Client: My target is a DUF5405 domain-containing protein from Bacillales: MNNTILKSNKNTYFVKYPINAHCEAEEILGYPITQLNDKNAGMFTFRTLMYVGLKYAGKVVPMEQAGDIMQEVIADKGMEYFTNEISKAISKSLTQQNNNTYKHNNGKKR
My starting nanobody, numbered sequentially, is: QVQLQESGGGLVQAGGSLRLSCAASGSISSYANMGWYRQAPGKQREFVAISTIIGTIYAGSVKGRFTISRDNAKNTVYLQMNSLEPEDTAVYYCNVNDGDDEYWGQGTQVTVSA

This is the structural model for those sequences.
């Protein structure tokens, strides 16, 4: 699984969401990432996603530092950028897990 | 290959409403980002709204007036546009992004007369 890049004006960060990132996020949040909605997707949720995304891309930081990095990215690139890139990274992990085994092993024409 | 077909555009008086639809043909992840951008004559394409697995985001100029929704069973995203203003006049484009691939529709014209 390839890392997703998050940029600020000064830094480049990497995130990815393999199954273990989903599991850890669910443990922290108390619900699966696939059940996010406008009512439960607050800053605690976003920081948790940043924390696990960084961790499973190889950068283990305290939760507070994940929040600082998130703030840096949002301040420089906007909330729309942050949301779009994180959601793409999560969507990619869920889509590739389901499709990769089927397409890779089977070789079916489409 | 995913193909996107927008519908629902047209001419409407200021203060009116329109509902855009974008139907995707082919296989799309229910976790894909689906959204809307628009391009007015002589301007760059701009973000309008997007539905993602981690939340819905609106451009500031449309927040409170536009509502995005989606029906994953139909692979369709909708944009309910209320309280339309002449400044909303543009070609509206559907966008789908699943993290690996990005797809654009051909666009549907929305014209808001004063």
């Amino acid at each position: 699984m390839n890392n997703t890049i998050l940029k600020s004006n000064k830094n480049t960060y990497f995130v990815k969401y393999p199954i273990n990132a989903h599991c850890e996020a669910e443990e922290i949040l108390g619900y699966p990432i696939t059940q996010l909605n406008d009512k439960n997707a607050g800053m605690f949720t976003f920081r948790t996603l940043m924390y696990v995304g960084l961790k499973y891309a190889g950068k283990v930081v305290p939760m507070e530092q994940a929040g600082d990095i998130m703030q840096e990215v949002i301040a420089d690139k906007g909330m729309e950028y942050f949301t779009n890139e994180i959601s793409k990274a999560i969507s990619k992990s869920l889509t590739q897990q389901n499709n990769n085994t089927y397409k890779h092993n089977n070789g079916k024409k489409r | 290959q995913v193909q996107l077909q927008e519908s629902g555009g047209g001419l409407v008086q200021a203060g009116g409403s329109l509902r855009l639809s974008c139907a995707a043909s082919g296989s799309i992840s229910s976790y894909a980002n689906m959204g809307w951008y628009r391009q007015a004559p002589g301007k760059q394409r701009e973000f309008v709204a997007i539905s993602t697995i981690i939340g819905t985001i609106y451009a500031g100029s449309v927040k409170g007036r536009f509502t995005i929704s989606r029906d994953n069973a139909k692979n369709t995203v909708y944009l309910q546009m209320n309280s339309l203003e002449p400044e909303d006049t543009a070609v509206y484009y559907c966008n789908v992004n699943d993290g690996d691939d990005e797809y654009w529709g051909q666009g549907t014209q929305v014209t808001v007369s004063a």

Consultant: Every structure and effect discussed here is a prediction, with no measured binding data behind it.

Client: Should I expect G99Q to boost binding?

Consultant: No, expect no change. In CDR3, glycine only grazes target K88 and K92, while glutamine rests against K92 and T95. However, binder S29 and D98 lose hydrogen bonds and D100 loses packing, which may cancel the gain. The starting design remains the current lead.

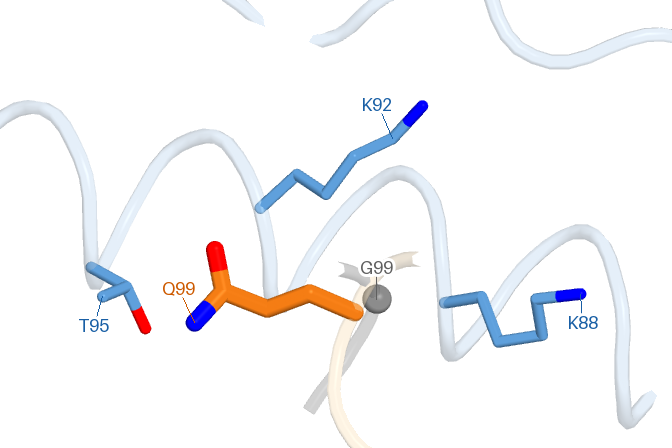
G99Q beside target K88, K92 and T95, with the old side chain gray, the new one orange and target residues blue. Here and below, any dashes link polar atoms that lie close in one sampled model; the text goes by what most predictions agree on, which may be fewer bonds.

Client: Is N33V harmful or helpful?

Consultant: Harmful, the model suggests. N33 in CDR1 hydrogen-bonds to N84 and S87 on a target helix. Valine's side chain cannot do that, and no reliable binding arrangement emerges.

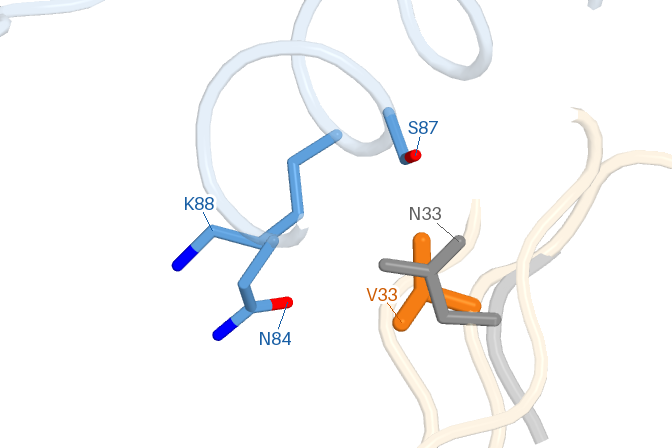
N33V beside target N84, S87 and K88.

Client: After N33Y, does the binder attach better?

Consultant: No, it is predicted to attach far less well, and its placement is uncertain. Tyrosine can hydrogen-bond, but its ring is probably too bulky for asparagine's spot against the helix.

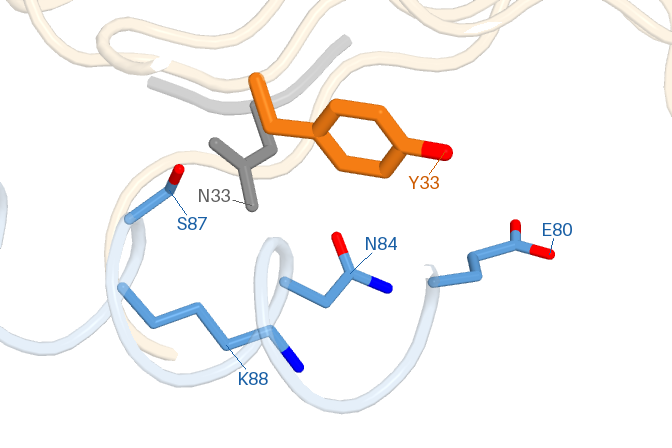
N33Y beside target E80, N84, S87 and K88.

Client: Would I50M/D100Q outcompete the current lead?

Consultant: Yes, it is predicted to, and it becomes the current lead. Either residue at CDR2 position 50 just brushes target N84. In CDR3, Q100 gives up aspartate's salt bridge to target K92 and hydrogen bond to Q96. Binder D98 gains a backbone-to-backbone bond with K92, while S29 loses its bond to T95. The salt bridge seems dispensable, but neither mutation can be credited alone.

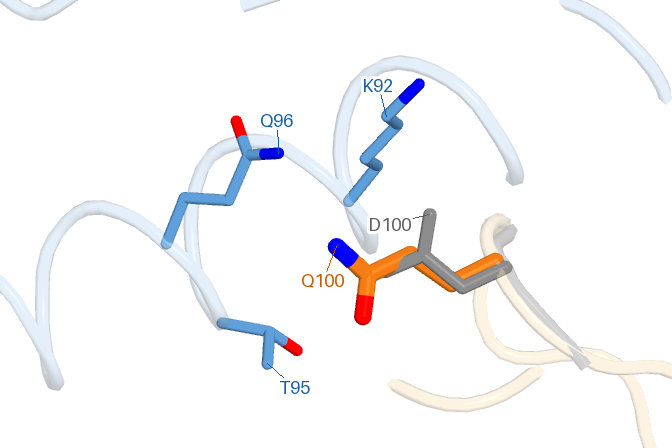
D100Q beside target K92, T95 and Q96.

Client: Should N97Q go into affinity maturation?

Consultant: No; it is predicted to undermine binding severely. N97 in CDR3 lies against target K88, and the variant has no dependable placement. Glutamine keeps the amide but is longer, suggesting a tight fit here.

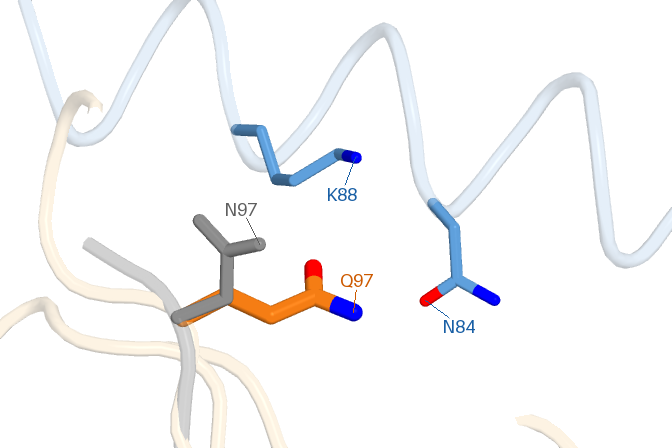
N97Q, overlaid on the earlier design's pose, beside target N84 and K88.

Client: Should I expect Y31N/N97Q to boost binding?

Consultant: No, expect a steep decline, again without a trustworthy complex. Y31 in CDR1 packs against target T34 and L94, and its backbone bonds to S91. Asparagine offers less surface, but N97Q already does heavy damage alone, so Y31N's share is unclear.

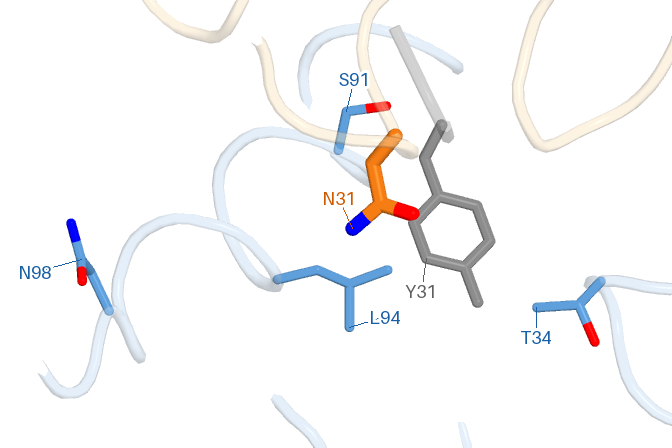
Y31N beside target T34, S91, L94 and N98.

Client: Is Y31E harmful or helpful?

Consultant: Very harmful, by prediction. Glutamate retains the backbone bond to target S91 and contact with L94, but loses T34. A charge probably suits the leucine's greasy surface much less than an aromatic ring does.

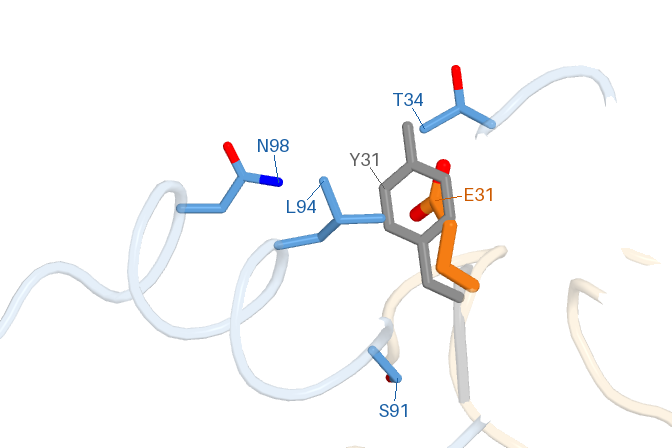
Y31E beside target T34, S91, L94 and N98.

Client: After S29F, does the binder attach better?

Consultant: No, about as before in the model. This CDR1 serine only skims target T95, whereas phenylalanine lies across L94, T95 and N98. The extra contact brings no evident benefit, so S29 stays.

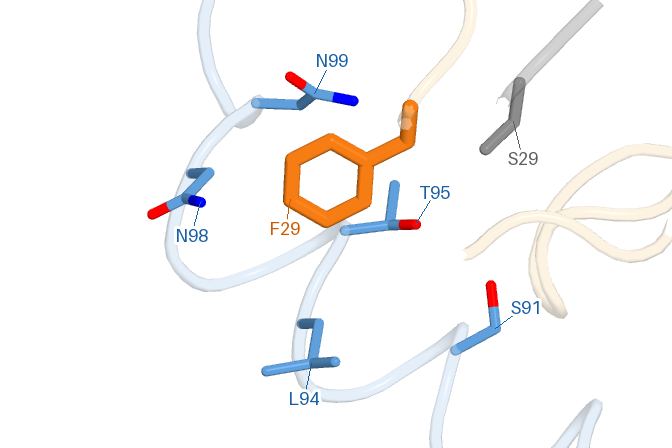
S29F beside target S91, L94, T95, N98 and N99.

Client: Would N33D outcompete the current lead?

Consultant: No, it is predicted to lose badly, with no convincing docked position. N33 hydrogen-bonds to target S87. Aspartate is similar in size but charged and cannot donate a side-chain hydrogen bond. Together with valine and tyrosine, this suggests a need for a small, neutral, polar residue.

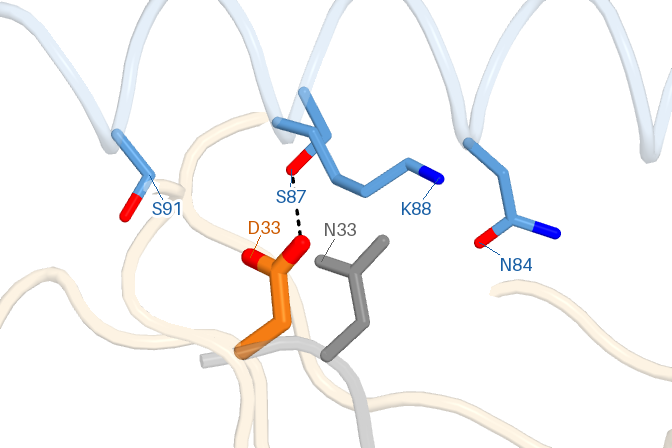
N33D beside target N84, S87, K88 and S91.

Client: Should Y31L go into affinity maturation?

Consultant: No; it seems to undermine predicted binding. Leucine packs against target T34, S91 and L94, but the backbone bond to S91 disappears. Being hydrophobic is apparently not enough to replace tyrosine.

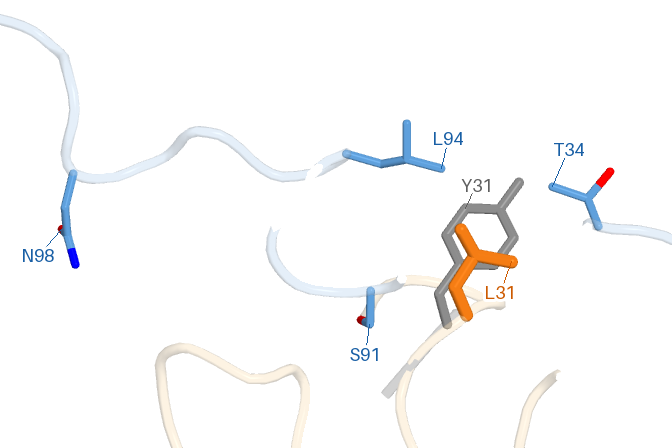
Y31L beside target T34, S91, L94 and N98.

Client: Should I expect N33Y/Y58A/G99Y to boost binding?

Consultant: No, expect a large decline and an uncertain placement. N33's bond to target S87 is at stake, while Y58 in CDR2 only grazes E80, and G99 grazes K88 and K92. N33Y was very damaging alone and could account for this, leaving the other mutations unjudged.

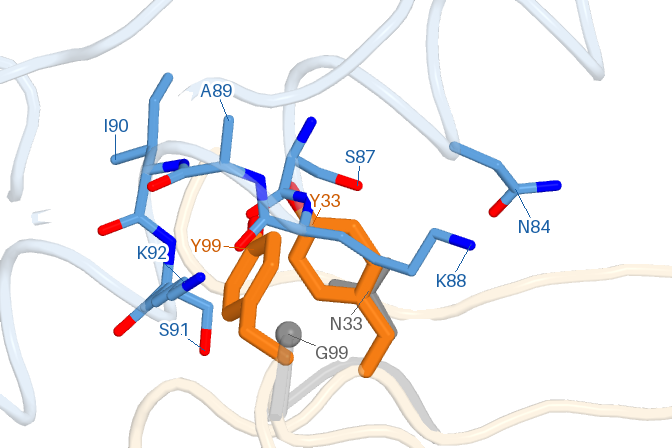
N33Y/G99Y, overlaid on the earlier design's pose, beside target N84, S87, K88, A89, I90, S91 and K92.

Client: Is I53V harmful or helpful?

Consultant: Helpful, the predictions indicate, and it joins the current lead. This CDR2 residue keeps target S87 and I90 but trades T34 for S91. Binder S29 now bonds to T95 and T52 to S87, while Y31 loses T34 and N33 loses its S87 bond. The shorter side chain may let the loops settle differently against the helix.

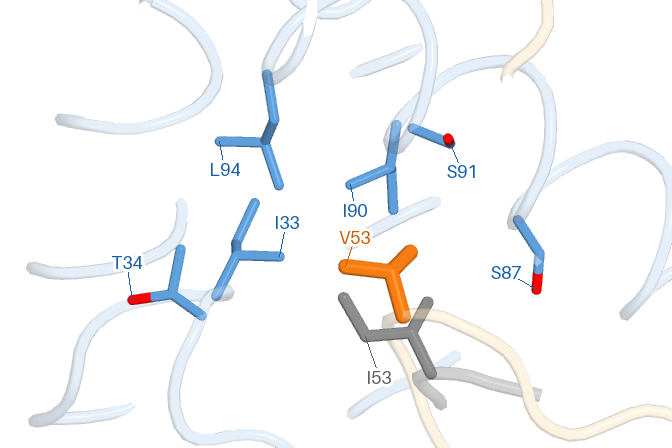
I53V beside target I33, T34, S87, I90, S91 and L94.

Client: After I28M/S30L, does the binder attach better?

Consultant: No, the prediction is about as before, so neither is kept. These CDR1 positions make no lasting target contact before or after. Elsewhere contacts merely shuffle: binder N33 gains a bond to S91, V53 loses its packing there, and D98's backbone bond moves from S91 to T95.

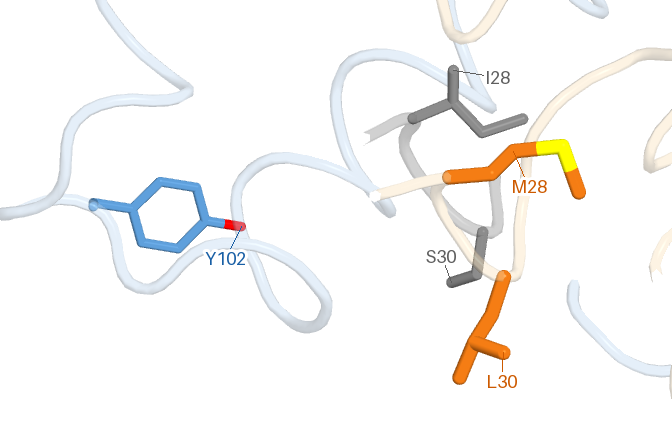
I28M/S30L with target Y102.

Client: Would A32N outcompete the current lead?

Consultant: Yes, the model expects so, and it takes over. Alanine in CDR1 brushes target S91, and asparagine brushes S91 and T95. Binder D98 gains a hydrogen bond to T95, but S29 loses its hold there and T52 loses its S87 bond. The contacts do not clearly explain the gain.

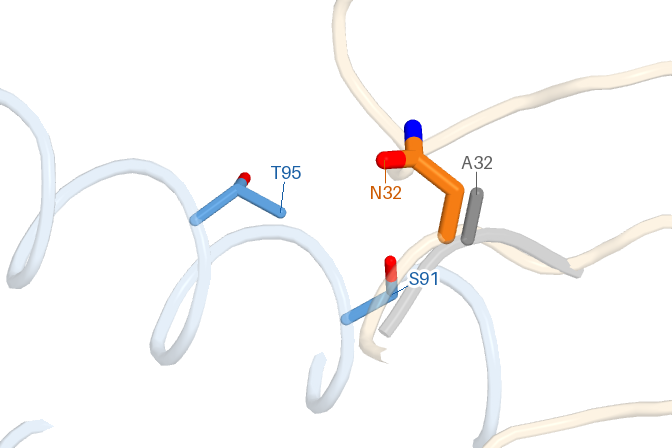
A32N beside target S91 and T95.

Client: Should Y31I go into affinity maturation?

Consultant: No; it is predicted to weaken binding. Isoleucine preserves the backbone bond to target S91 and packing on L94, and binder V53 gains contact with S87, so the contacts leave the decline unexplained. Every replacement here fares worse, hinting that tyrosine's broad ring matters.

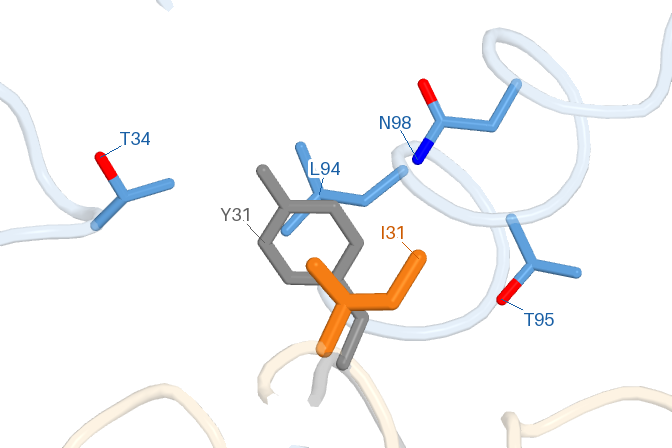
Y31I beside target T34, L94, T95 and N98.

Client: Should I expect N32R/G55V/A59I to boost binding?

Consultant: Yes, expect a boost; all three enter the current lead. In CDR2, G55 only skims target N37 and D38, whereas valine packs against F46, a natural hydrophobic partner. R32 stays marginal at S91, as does CDR2 position 59 at E80. Binder S29 regains T95 and Y31 reaches N98, while N33 loses S87 and I54 loses I86. V55 is a plausible contributor, but it is not tested alone.

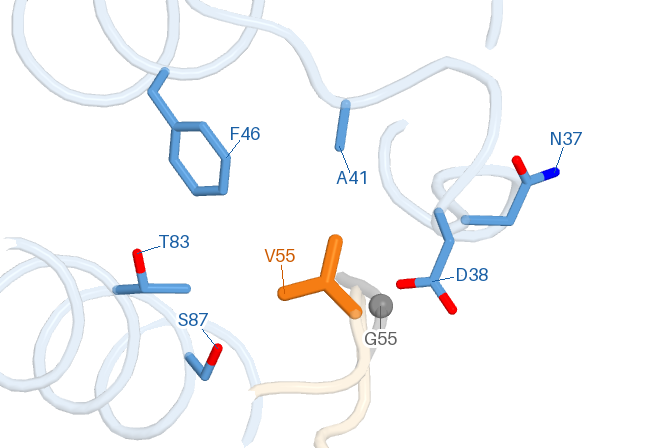
G55V beside target N37, D38, A41, F46, T83 and S87.

Client: Is I54V/V55G/I57L harmful or helpful?

Consultant: Very harmful, in the model. In CDR2, I54 packs against target L36, F46, S87 and I90, and pairs its backbone with N37's. Valine keeps only L36 and S87. G55 gives up F46, and L57 keeps T83 and N84 but loses E80. Bonds from CDR3 to S91 and Q96 also vanish. Uncovering the hydrophobic patch probably hurts, though no single mutation can be blamed.

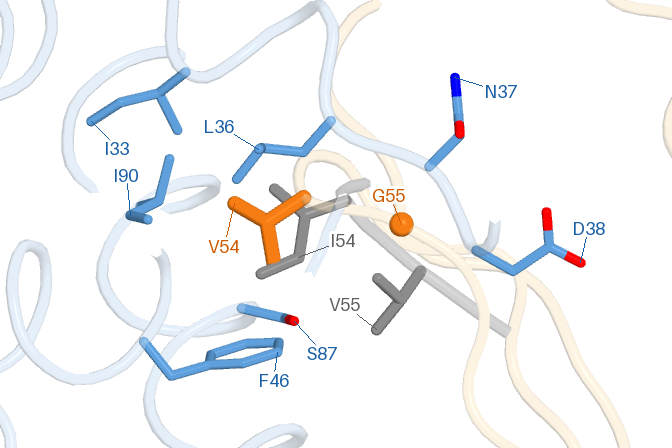
I54V/V55G beside target I33, L36, N37, D38, F46, S87 and I90.

Client: Which design is best overall?

Consultant: The one carrying A32R/I50M/I53V/G55V/A59I/D100Q, with a confidently modelled interface and far better predicted binding than the start: QVQLQESGGGLVQAGGSLRLSCAASGSISSYRNMGWYRQAPGKQREFVAMSTVIVTIYIGSVKGRFTISRDNAKNTVYLQMNSLEPEDTAVYYCNVNDGQDEYWGQGTQVTVSA

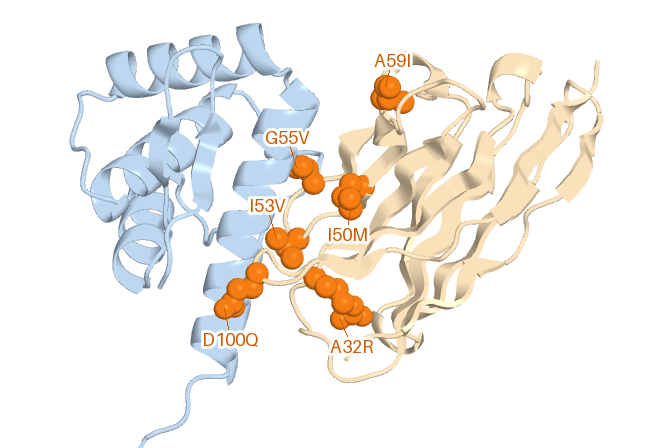
The final complex, target pale blue and binder pale orange, with side chains that differ from the start as orange spheres.

Client: What does this target want from a binder?

Consultant: The predictions favor covering its helical face from E80 to N98, the neighboring L36–D38 loop and F46. In CDR2, that means branched hydrophobic residues: V53 at target I90 and S91, I54 at L36, F46 and I90, V55 at F46, and I57 at E80, T83 and N84. Binder T52 and T56 add hydrogen bonds to S87 and D38, and framework F47 rests on E80.

In CDR1, they favor tyrosine at 31 against target L94, and asparagine at 33, even though N33 has no steady contact in the final model. In CDR3, they favor the short N97 against K88, D98's backbone bonding to S91 and K92, and neutral Q100 bonding to Q96.

They argue against replacing binder Y31, especially with an acid, adding bulk or charge at 33, lengthening 97, or trimming the hydrophobic tip of CDR2. Extra contact alone, as at 29 and 99, brings no predicted gain.